A nanobody against a PilZ domain-containing protein, edit by edit

The starting design was a 113-residue nanobody, modelled with all three CDRs lying against strands and loops of a PilZ domain-containing protein from unclassified Xanthomonadaceae.

Target sequence: MNSEYRKAPRRRLDFRLEVIDSMTESQVGEILDISATGLKIHSNRPLGIDALFQWRFLMPDTAQPEIVECGIQVIWANPADAGHYTMGVRFIQIGQEMRERLRHWCRQIPL

Starting nanobody: QVQLQESGGGLVQAGGSLRLSCAASGNVFGSYYTGWYRQAPGKEREFVAAILYGGRLSYADSVKGRFTISRDNAKNTVYLQMNSLKPEDTAVYYCASNLLRYWGQGTQVTVSS

Predicted starting complex, target first:
């Protein structure tokens, strides 16, 4: 009960995970950190605030690659280095099993 | 937009080696996930090996130390070197790219005891 209402822990990745747009098949960028509720990504393009996208990425919690499909909303975007951006996105659609696996994985090494 | 073609399968005695190739049409292997999967008769398709974004390699436990995945970006080709083959490695081997968006048609590997 209490953990369901707390701010979801985030976990920084020490390896590279790409994000692909499932509708365009374009590489969006790479994940910097992740939580049960969203992603922070590094990308070479600015996406519009509040824009909605369908993305996919590898689940980080297993040695065997498993793909999660998700709907996301862009919450914020900031310039990073030359021609690149960091962006925060929120999951608006993700499978419940995948969300709970992310929550568990993030709790092990929280930011 | 991407087409994948596997080759190099065949019949081999246990303990032997095979090298599978996956050739791609289009610009796919340098930046995207590329992996090998296999499916034995009557079983679910299972993960074998992958090259992840950034070049990190991942292997199923059942093949670690025996199989090696590699890539030649100039040839748009990913390889699976399979050593010390066992009868339980018998399967159709598939390559996949772009986080499982694109799949080849498969190549049969049969390991006789």
């Amino acid at each position: 009960m209490n953990s369901e209402y707390r701010k979801a822990p985030r976990r920084r990745l020490d390896f590279r995970l790409e994000v692909i747009d499932s509708m365009t098949e374009s590489q969006v960028g790479e994940i910097l950190d992740i939580s049960a509720t969203g992603l922070k990504i590094h990308s070479n393009r600015p996406l519009g605030i509040d824009a909605l996208f369908q993305w996919r990425f590898l689940m980080p919690d297993t040695a065997q690659p498993e793909i999660v499909e998700c709907g996301i909303q862009v919450i914020w975007a900031n310039p990073a280095d030359a021609g690149h951006y960091t962006m925060g996105v929120r999951f608006i659609q993700i499978g419940q099993e995948m969300r709970e696996r992310l929550r568990h994985w993030c709790r092990q090494i929280p930011l | 937009q991407v087409q994948l073609q596997e080759s190099g399968g065949g019949l081999v005695q246990a303990g032997g080696s095979l090298r599978l190739s996956c050739a791609a049409s289009g610009n796919v292997f340098g930046s995207y996930y590329t992996g090998w999967y296999r499916q034995a008769p009557g079983k679910e398709r299972e993960f074998v090996a992958a090259i992840l974004y950034g070049g990190r390699l991942s292997y199923a436990d059942s093949v670690k130390g025996r199989f090696t995945i590699s890539r030649d970006n100039a040839k748009n080709t990913v390889y699976l070197q399979m050593n010390s083959l066992k009868p339980e490695d018998t399967a159709v081997y598939y390559c996949a790219s772009n986080l499982l968006r694109y799949w080849g048609q498969g190549t049969q590997v049969t390991v006789s005891s």

Numbering runs sequentially along each chain, with no antibody scheme. In CDR3, L99 lay among the target's E18, I20, R56, F57, L58 and I67, while R101 paired with target E25. In CDR1, the Y33 backbone hydrogen-bonded to target E18. CDR2 reached toward target F15 and R16, and framework F47 rested on target Q64 and P65. All the structures, and the binding outcomes drawn from them, were computed rather than measured.

The first step changed Y to T at position 53 and G to R at position 54, in CDR2. The tyrosine had covered target R16, E18 and E30, while the glycine only grazed R16. Predicted binding went up sharply, and this became the running best. T53 touched target L17, R54 formed a salt bridge with target E30 despite the nearby R16, and CDR1 gained hydrogen bonds to target E18. The new charge pair plausibly helped, though neither edit was tried alone.

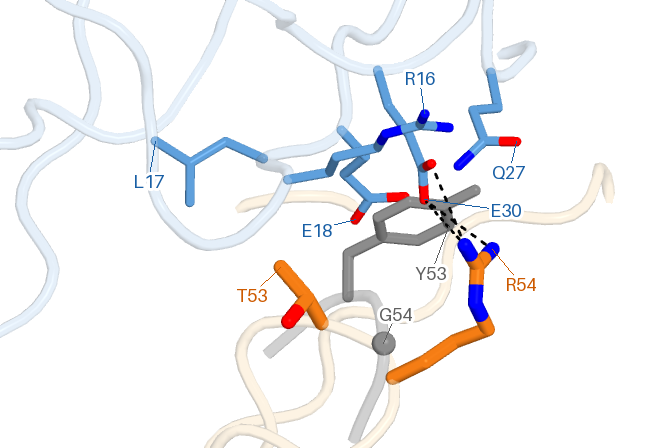
Y to T at position 53 and G to R at position 54, with old side chains gray, new ones orange, and target residues including R16, L17 and E30 blue. Dashes in these pictures mark polar contacts in a single prediction; some don't hold up in repeat predictions, and the text doesn't count them.

Next came S to E at position 31 and Y to V at position 33. Both old residues had hydrogen-bonded to target E18, and the tyrosine had also leaned on target L58 and P65. Predicted affinity fell steeply, and the binder could not be placed reliably. Repulsion from E18 or loss of the ring could have been responsible.

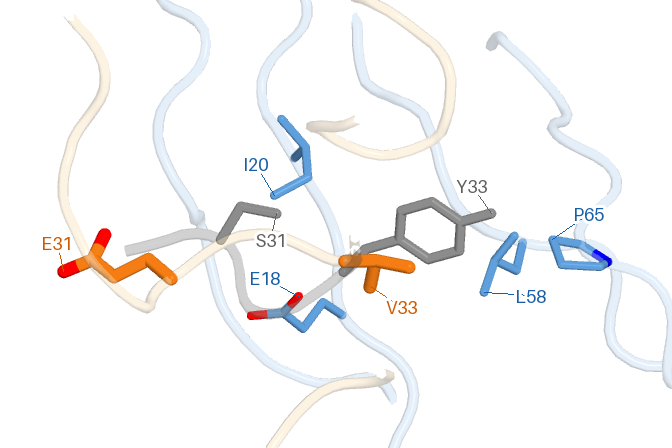
The edits at positions 31 and 33, with target E18, L58 and P65.

The following step combined Y to K at position 32, L to F at 52, N to E at 98 and Y to N at 102. On the target, these had respectively contacted E18, L58 and P65, E25 and R56, and, faintly, E25. The computed verdict was greatly reduced binding. No dependable pose emerged to show which edit mattered.

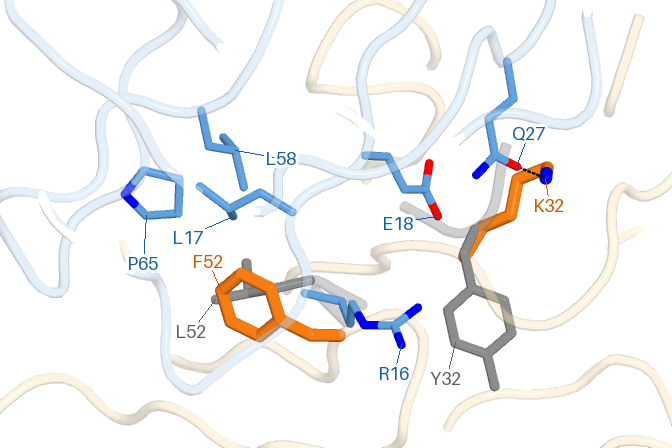
The edits at positions 32 and 52, with target E18, L58 and P65.

S to R at position 31 was tried alone, replacing the hydroxyl bonded to target E18. Binding dropped heavily in the model, with no settled pose. Arginine might seem a natural partner for glutamate, but perhaps only a short side chain fitted here.

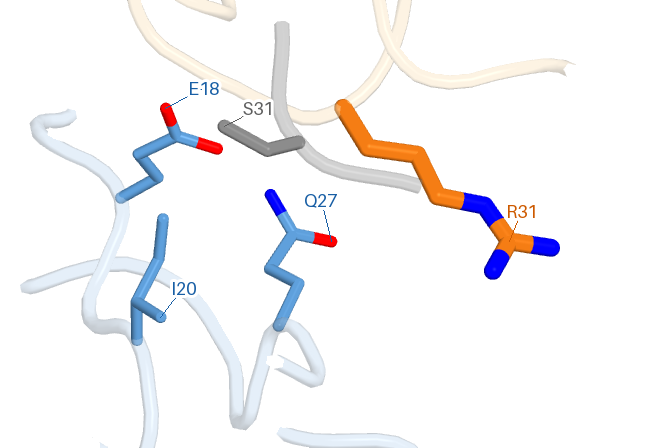
S to R at position 31, overlaid on the earlier pose beside target E18, I20 and Q27.

T to Q at position 53 lengthened a residue that had touched target L17. This variant was predicted to bind worse. The glutamine reached target F15, L58 and the M59 backbone, and binder R54 paired with target D14, but CDR1 lost backbone hydrogen bonds to target E18. The binder seemed to have shifted, at the expense of its hold on that strand.

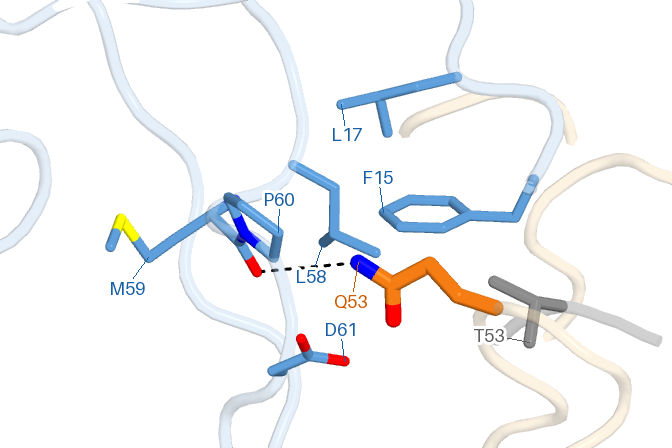
T to Q at position 53, with the old binder overlaid on the new pose near target F15, L58 and M59.

Another step made S to H at position 31, T to E at 53, R to Y at 56 and R to W at 101, whose main target partners had been E18, L17, F15 and E25 respectively. Modelled affinity moved far downward, leaving the pose uncertain. Losing the salt bridge to E25 was one possible cause among several.

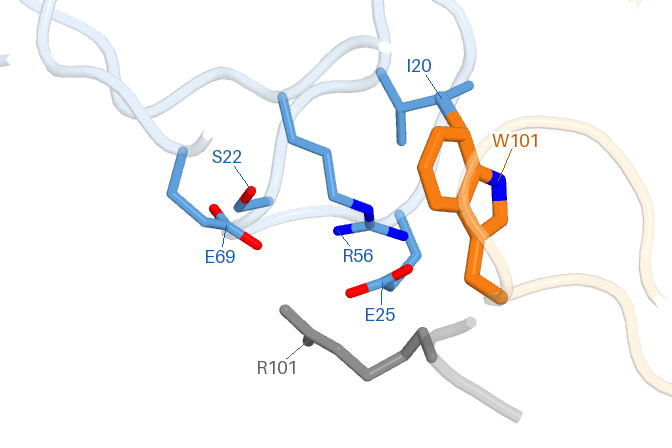
R to W at position 101, with target E25, R56 and E69.

Then came T to D at position 34, L to I at 52, T to Y at 53 and R to G at 54. T34 had no steady partner; the others had met target L58 and P65, L17, and E30. Predicted binding went down sharply, without a credible pose. Since positions 53 and 54 merely returned to their starting residues, the other two edits probably unseated the binder.

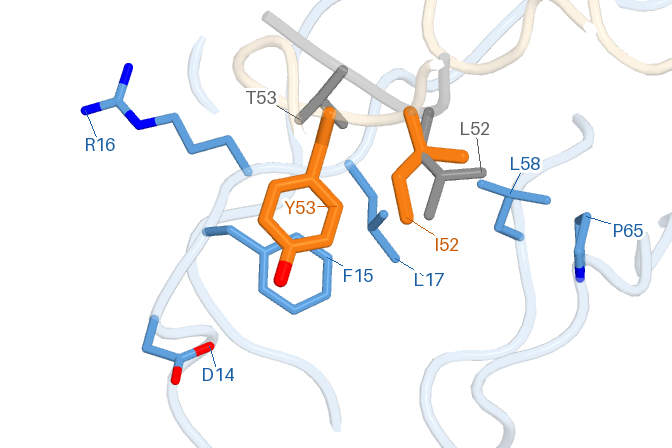
The edits at positions 52 and 53, overlaid on the earlier pose near target L17, L58 and P65.

Y to S at position 32 trimmed a residue whose backbone had bonded to target E18. Predicted affinity fell a long way. The serine made its own hydrogen bond to E18, and binder R101 gained a salt bridge to target E69. However, binder S31, L52 and S58 let go of target E18, L58 and A63 respectively, losses that may have outweighed the gains.

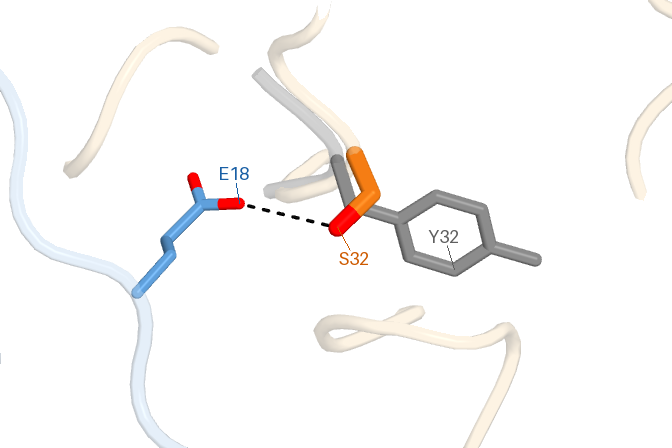
Y to S at position 32, with target E18.

The next variant carried R to F at position 54, R to Y at 56, N to D at 98 and L to I at 99. The arginines had engaged target E30 and F15, the asparagine target E25 and R56, and the leucine the patch around target F57. The predicted verdict was much reduced binding. With no trustworthy pose, the causes could not be separated.

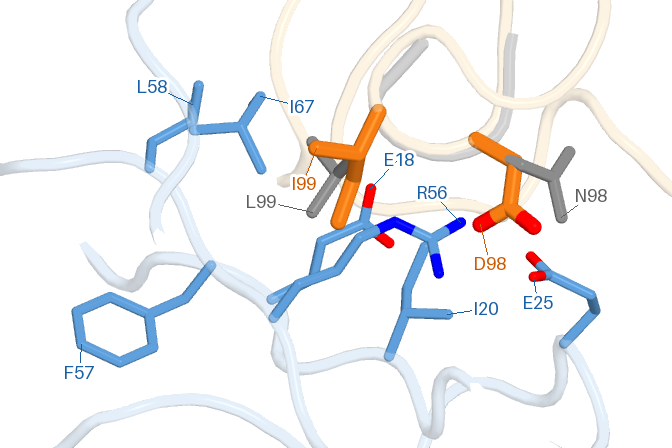
The edits at positions 98 and 99, overlaid on the earlier pose near target E25, R56 and F57.

S to K at position 31 exchanged the serine bonded to target E18 for a long, flexible cation. Modelled binding dropped steeply, and the placement became unreliable. As with arginine, opposite charge apparently could not substitute for a compact hydrogen bond.

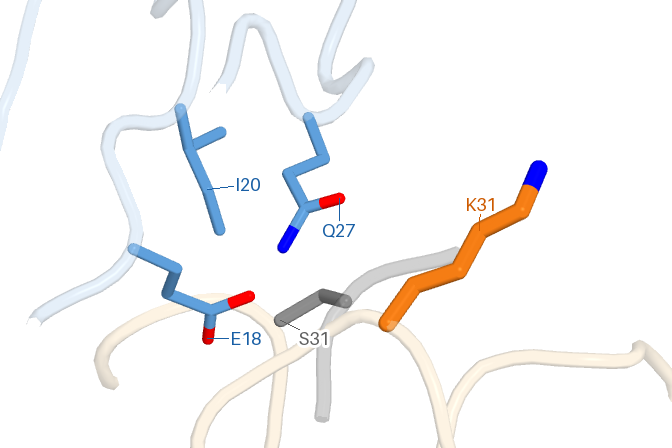
S to K at position 31, overlaid on the earlier pose beside target E18, I20 and Q27.

L to R at position 52 replaced a leucine lying against target L58 and P65. The variant was expected to bind far worse, and it found no convincing pose. A charged group was probably unwelcome on that nonpolar surface.

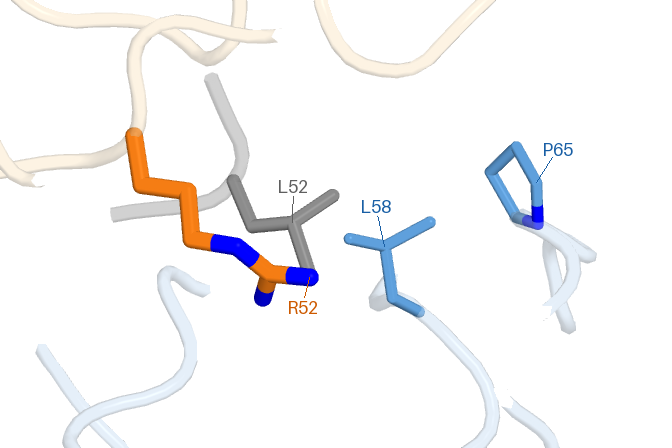
L to R at position 52, with target L58 and P65.

A further step joined L to Y at position 52, R to I at 56, L to S at 99 and L to W at 100. Between them, the old residues had covered hydrophobic target residues including F15, I20, F57, L58, P65 and I67. Computed affinity moved sharply downward. No clear pose remained, plausibly because so much packing was disturbed at once.

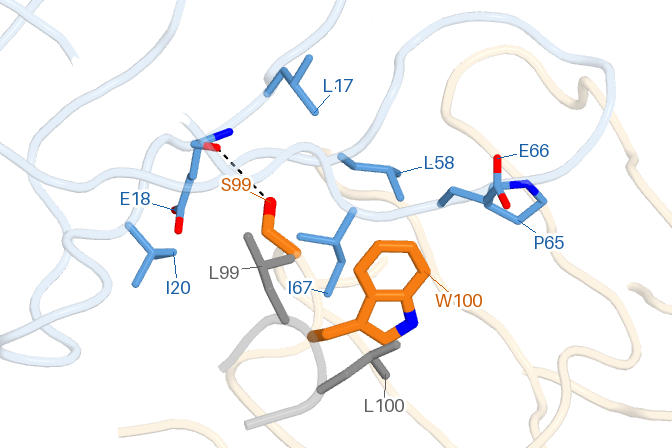
The edits at positions 99 and 100, with target I20, L58 and I67.

Next were G to F at position 30, Y to R at 32, T to Q at 53 and S to L at 58. The glycine had brushed target E18 and Q27, and the others had contacted target E18, L17 and the A63 backbone. Predicted binding went up, and all four edits entered the running best. F30 found no steady partner, R32 met target Q27 and the E25 backbone, and binder L58 settled on target P65. Q53 now hydrogen-bonded to target E30 and the R16 backbone. Glutamine there had hurt on its own, so its fit seemed to depend on the accompanying edits.

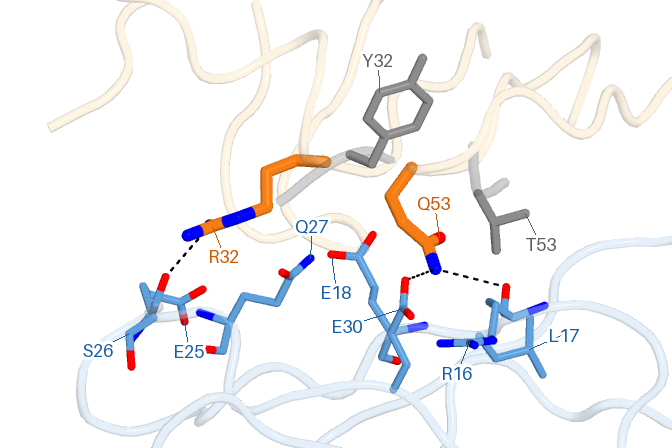
The edits at positions 32 and 53, with target R16, E25, Q27 and E30.

R to S at position 32 then shortened the side chain that had reached target E25 and Q27. Predicted affinity rose, and the serine was carried forward. It hydrogen-bonded to target E18, which binder L99 also touched again. Serine here had been costly earlier; perhaps the remodelled CDR2 now held the binder where that bond could pay off.

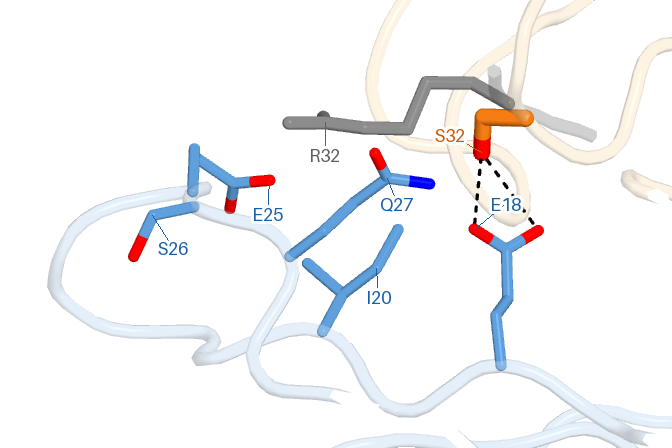
R to S at position 32, with target E18, E25 and Q27.

The following step made Y to A at position 33, R to D at 54, L to F at 58 and L to E at 99. Binder Y33 and L58 had shared target P65, R54 had paired with target E30, and L99 had nestled by target E18 and I20. The modelled verdict was severely reduced binding, with the pose unresolved. Placing acids beside the target's glutamates was a likely contributor.

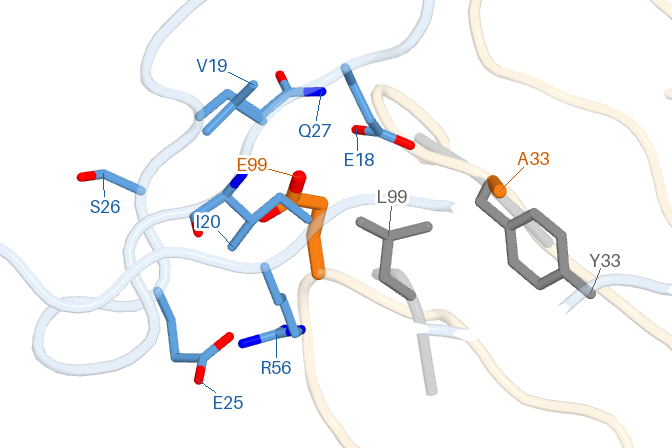
The edits at positions 33 and 99, overlaid on the earlier pose near target E18, I20 and R56.

S to R at position 32 was tried with L to M at position 99, altering a hydrogen-bond partner of target E18 and the leucine against target I20 and F57. Binding dropped greatly in the prediction, and no reliable pose survived. The same design with R32 and L99 had docked well, which pointed to methionine as a poor fit.

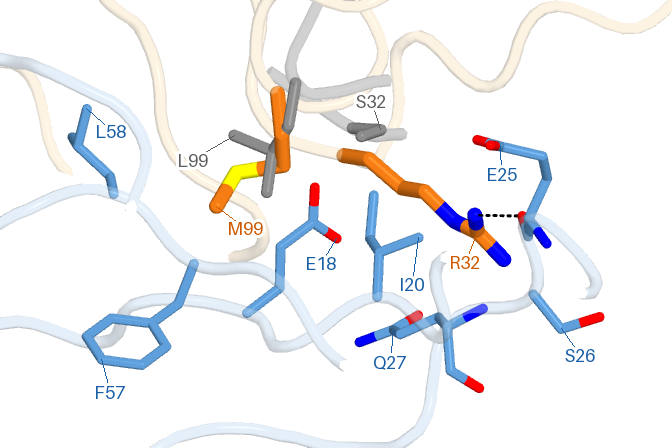
The edits at positions 32 and 99, with target E18, I20 and F57.

L to S at position 58 put the starting residue back in place of the leucine on target P65. This variant was predicted to bind much worse and lacked a definite pose. Earlier designs had docked with serine, so the interface had apparently come to rely on the leucine's packing.

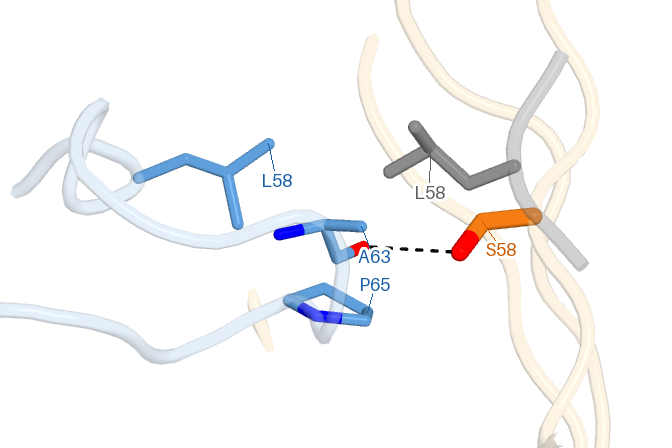
L to S at binder position 58, with target L58, A63 and P65.

L to V at position 99 shortened the side chain lying among target E18, I20, R56, F57 and I67. Predicted affinity moved steeply downward, and the binder had no secure placement. Valine, though hydrophobic, branches close to the backbone and probably could not fill the same space.

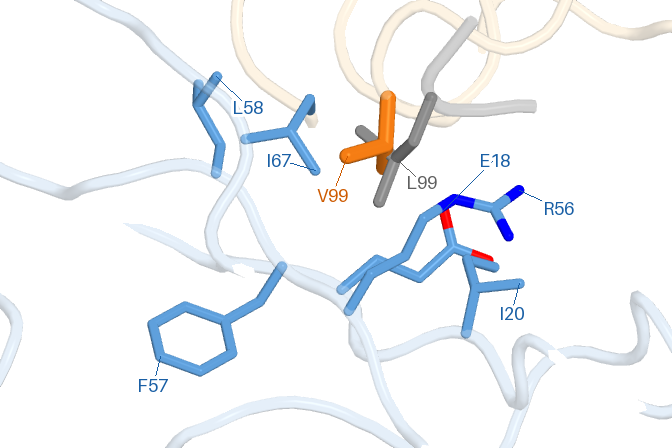
L to V at position 99, with target I20, R56, F57 and I67.

The best design overall was the one produced by R to S at position 32. It differed from the start by F30, S32, Q53, R54 and L58, had a confidently modelled interface, and was predicted to bind far better.

Final nanobody: QVQLQESGGGLVQAGGSLRLSCAASGNVFFSSYTGWYRQAPGKEREFVAAILQRGRLLYADSVKGRFTISRDNAKNTVYLQMNSLKPEDTAVYYCASNLLRYWGQGTQVTVSS

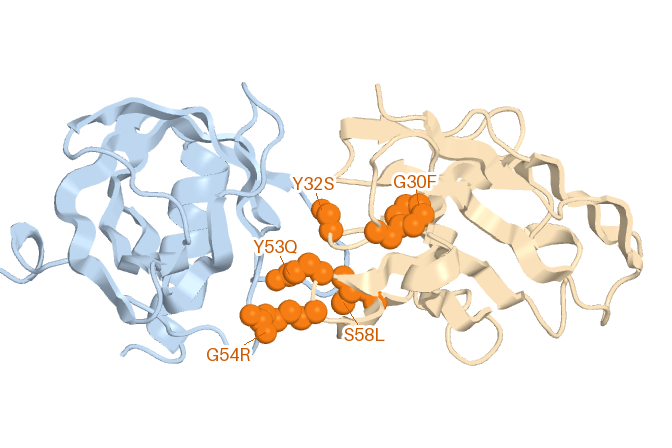
The whole final complex, with the target pale blue, the binder pale orange and side chains that differ from the start as orange spheres.

The predictions favored a binder with closely fitted hydrophobic contacts. They preferred leucine at 99 against target I20, F57 and I67, leucine at 52 on target L58 and, in the final setting, leucine at 58 on target P65. Around target E18 they favored serines at 31 and 32 beside the backbone bond from Y33, and at target E30 a glutamine at 53 with an arginine at 54. Binder F47, R56, N98, L100 and the R101 salt bridge to target E25 completed the interface, though none was tested alone. The things to avoid were long cations at 31, arginine at 52 and even conservative replacements at 99. Serine at 32 and glutamine at 53 were favored only alongside other edits, so such choices are best judged in the design that will carry them.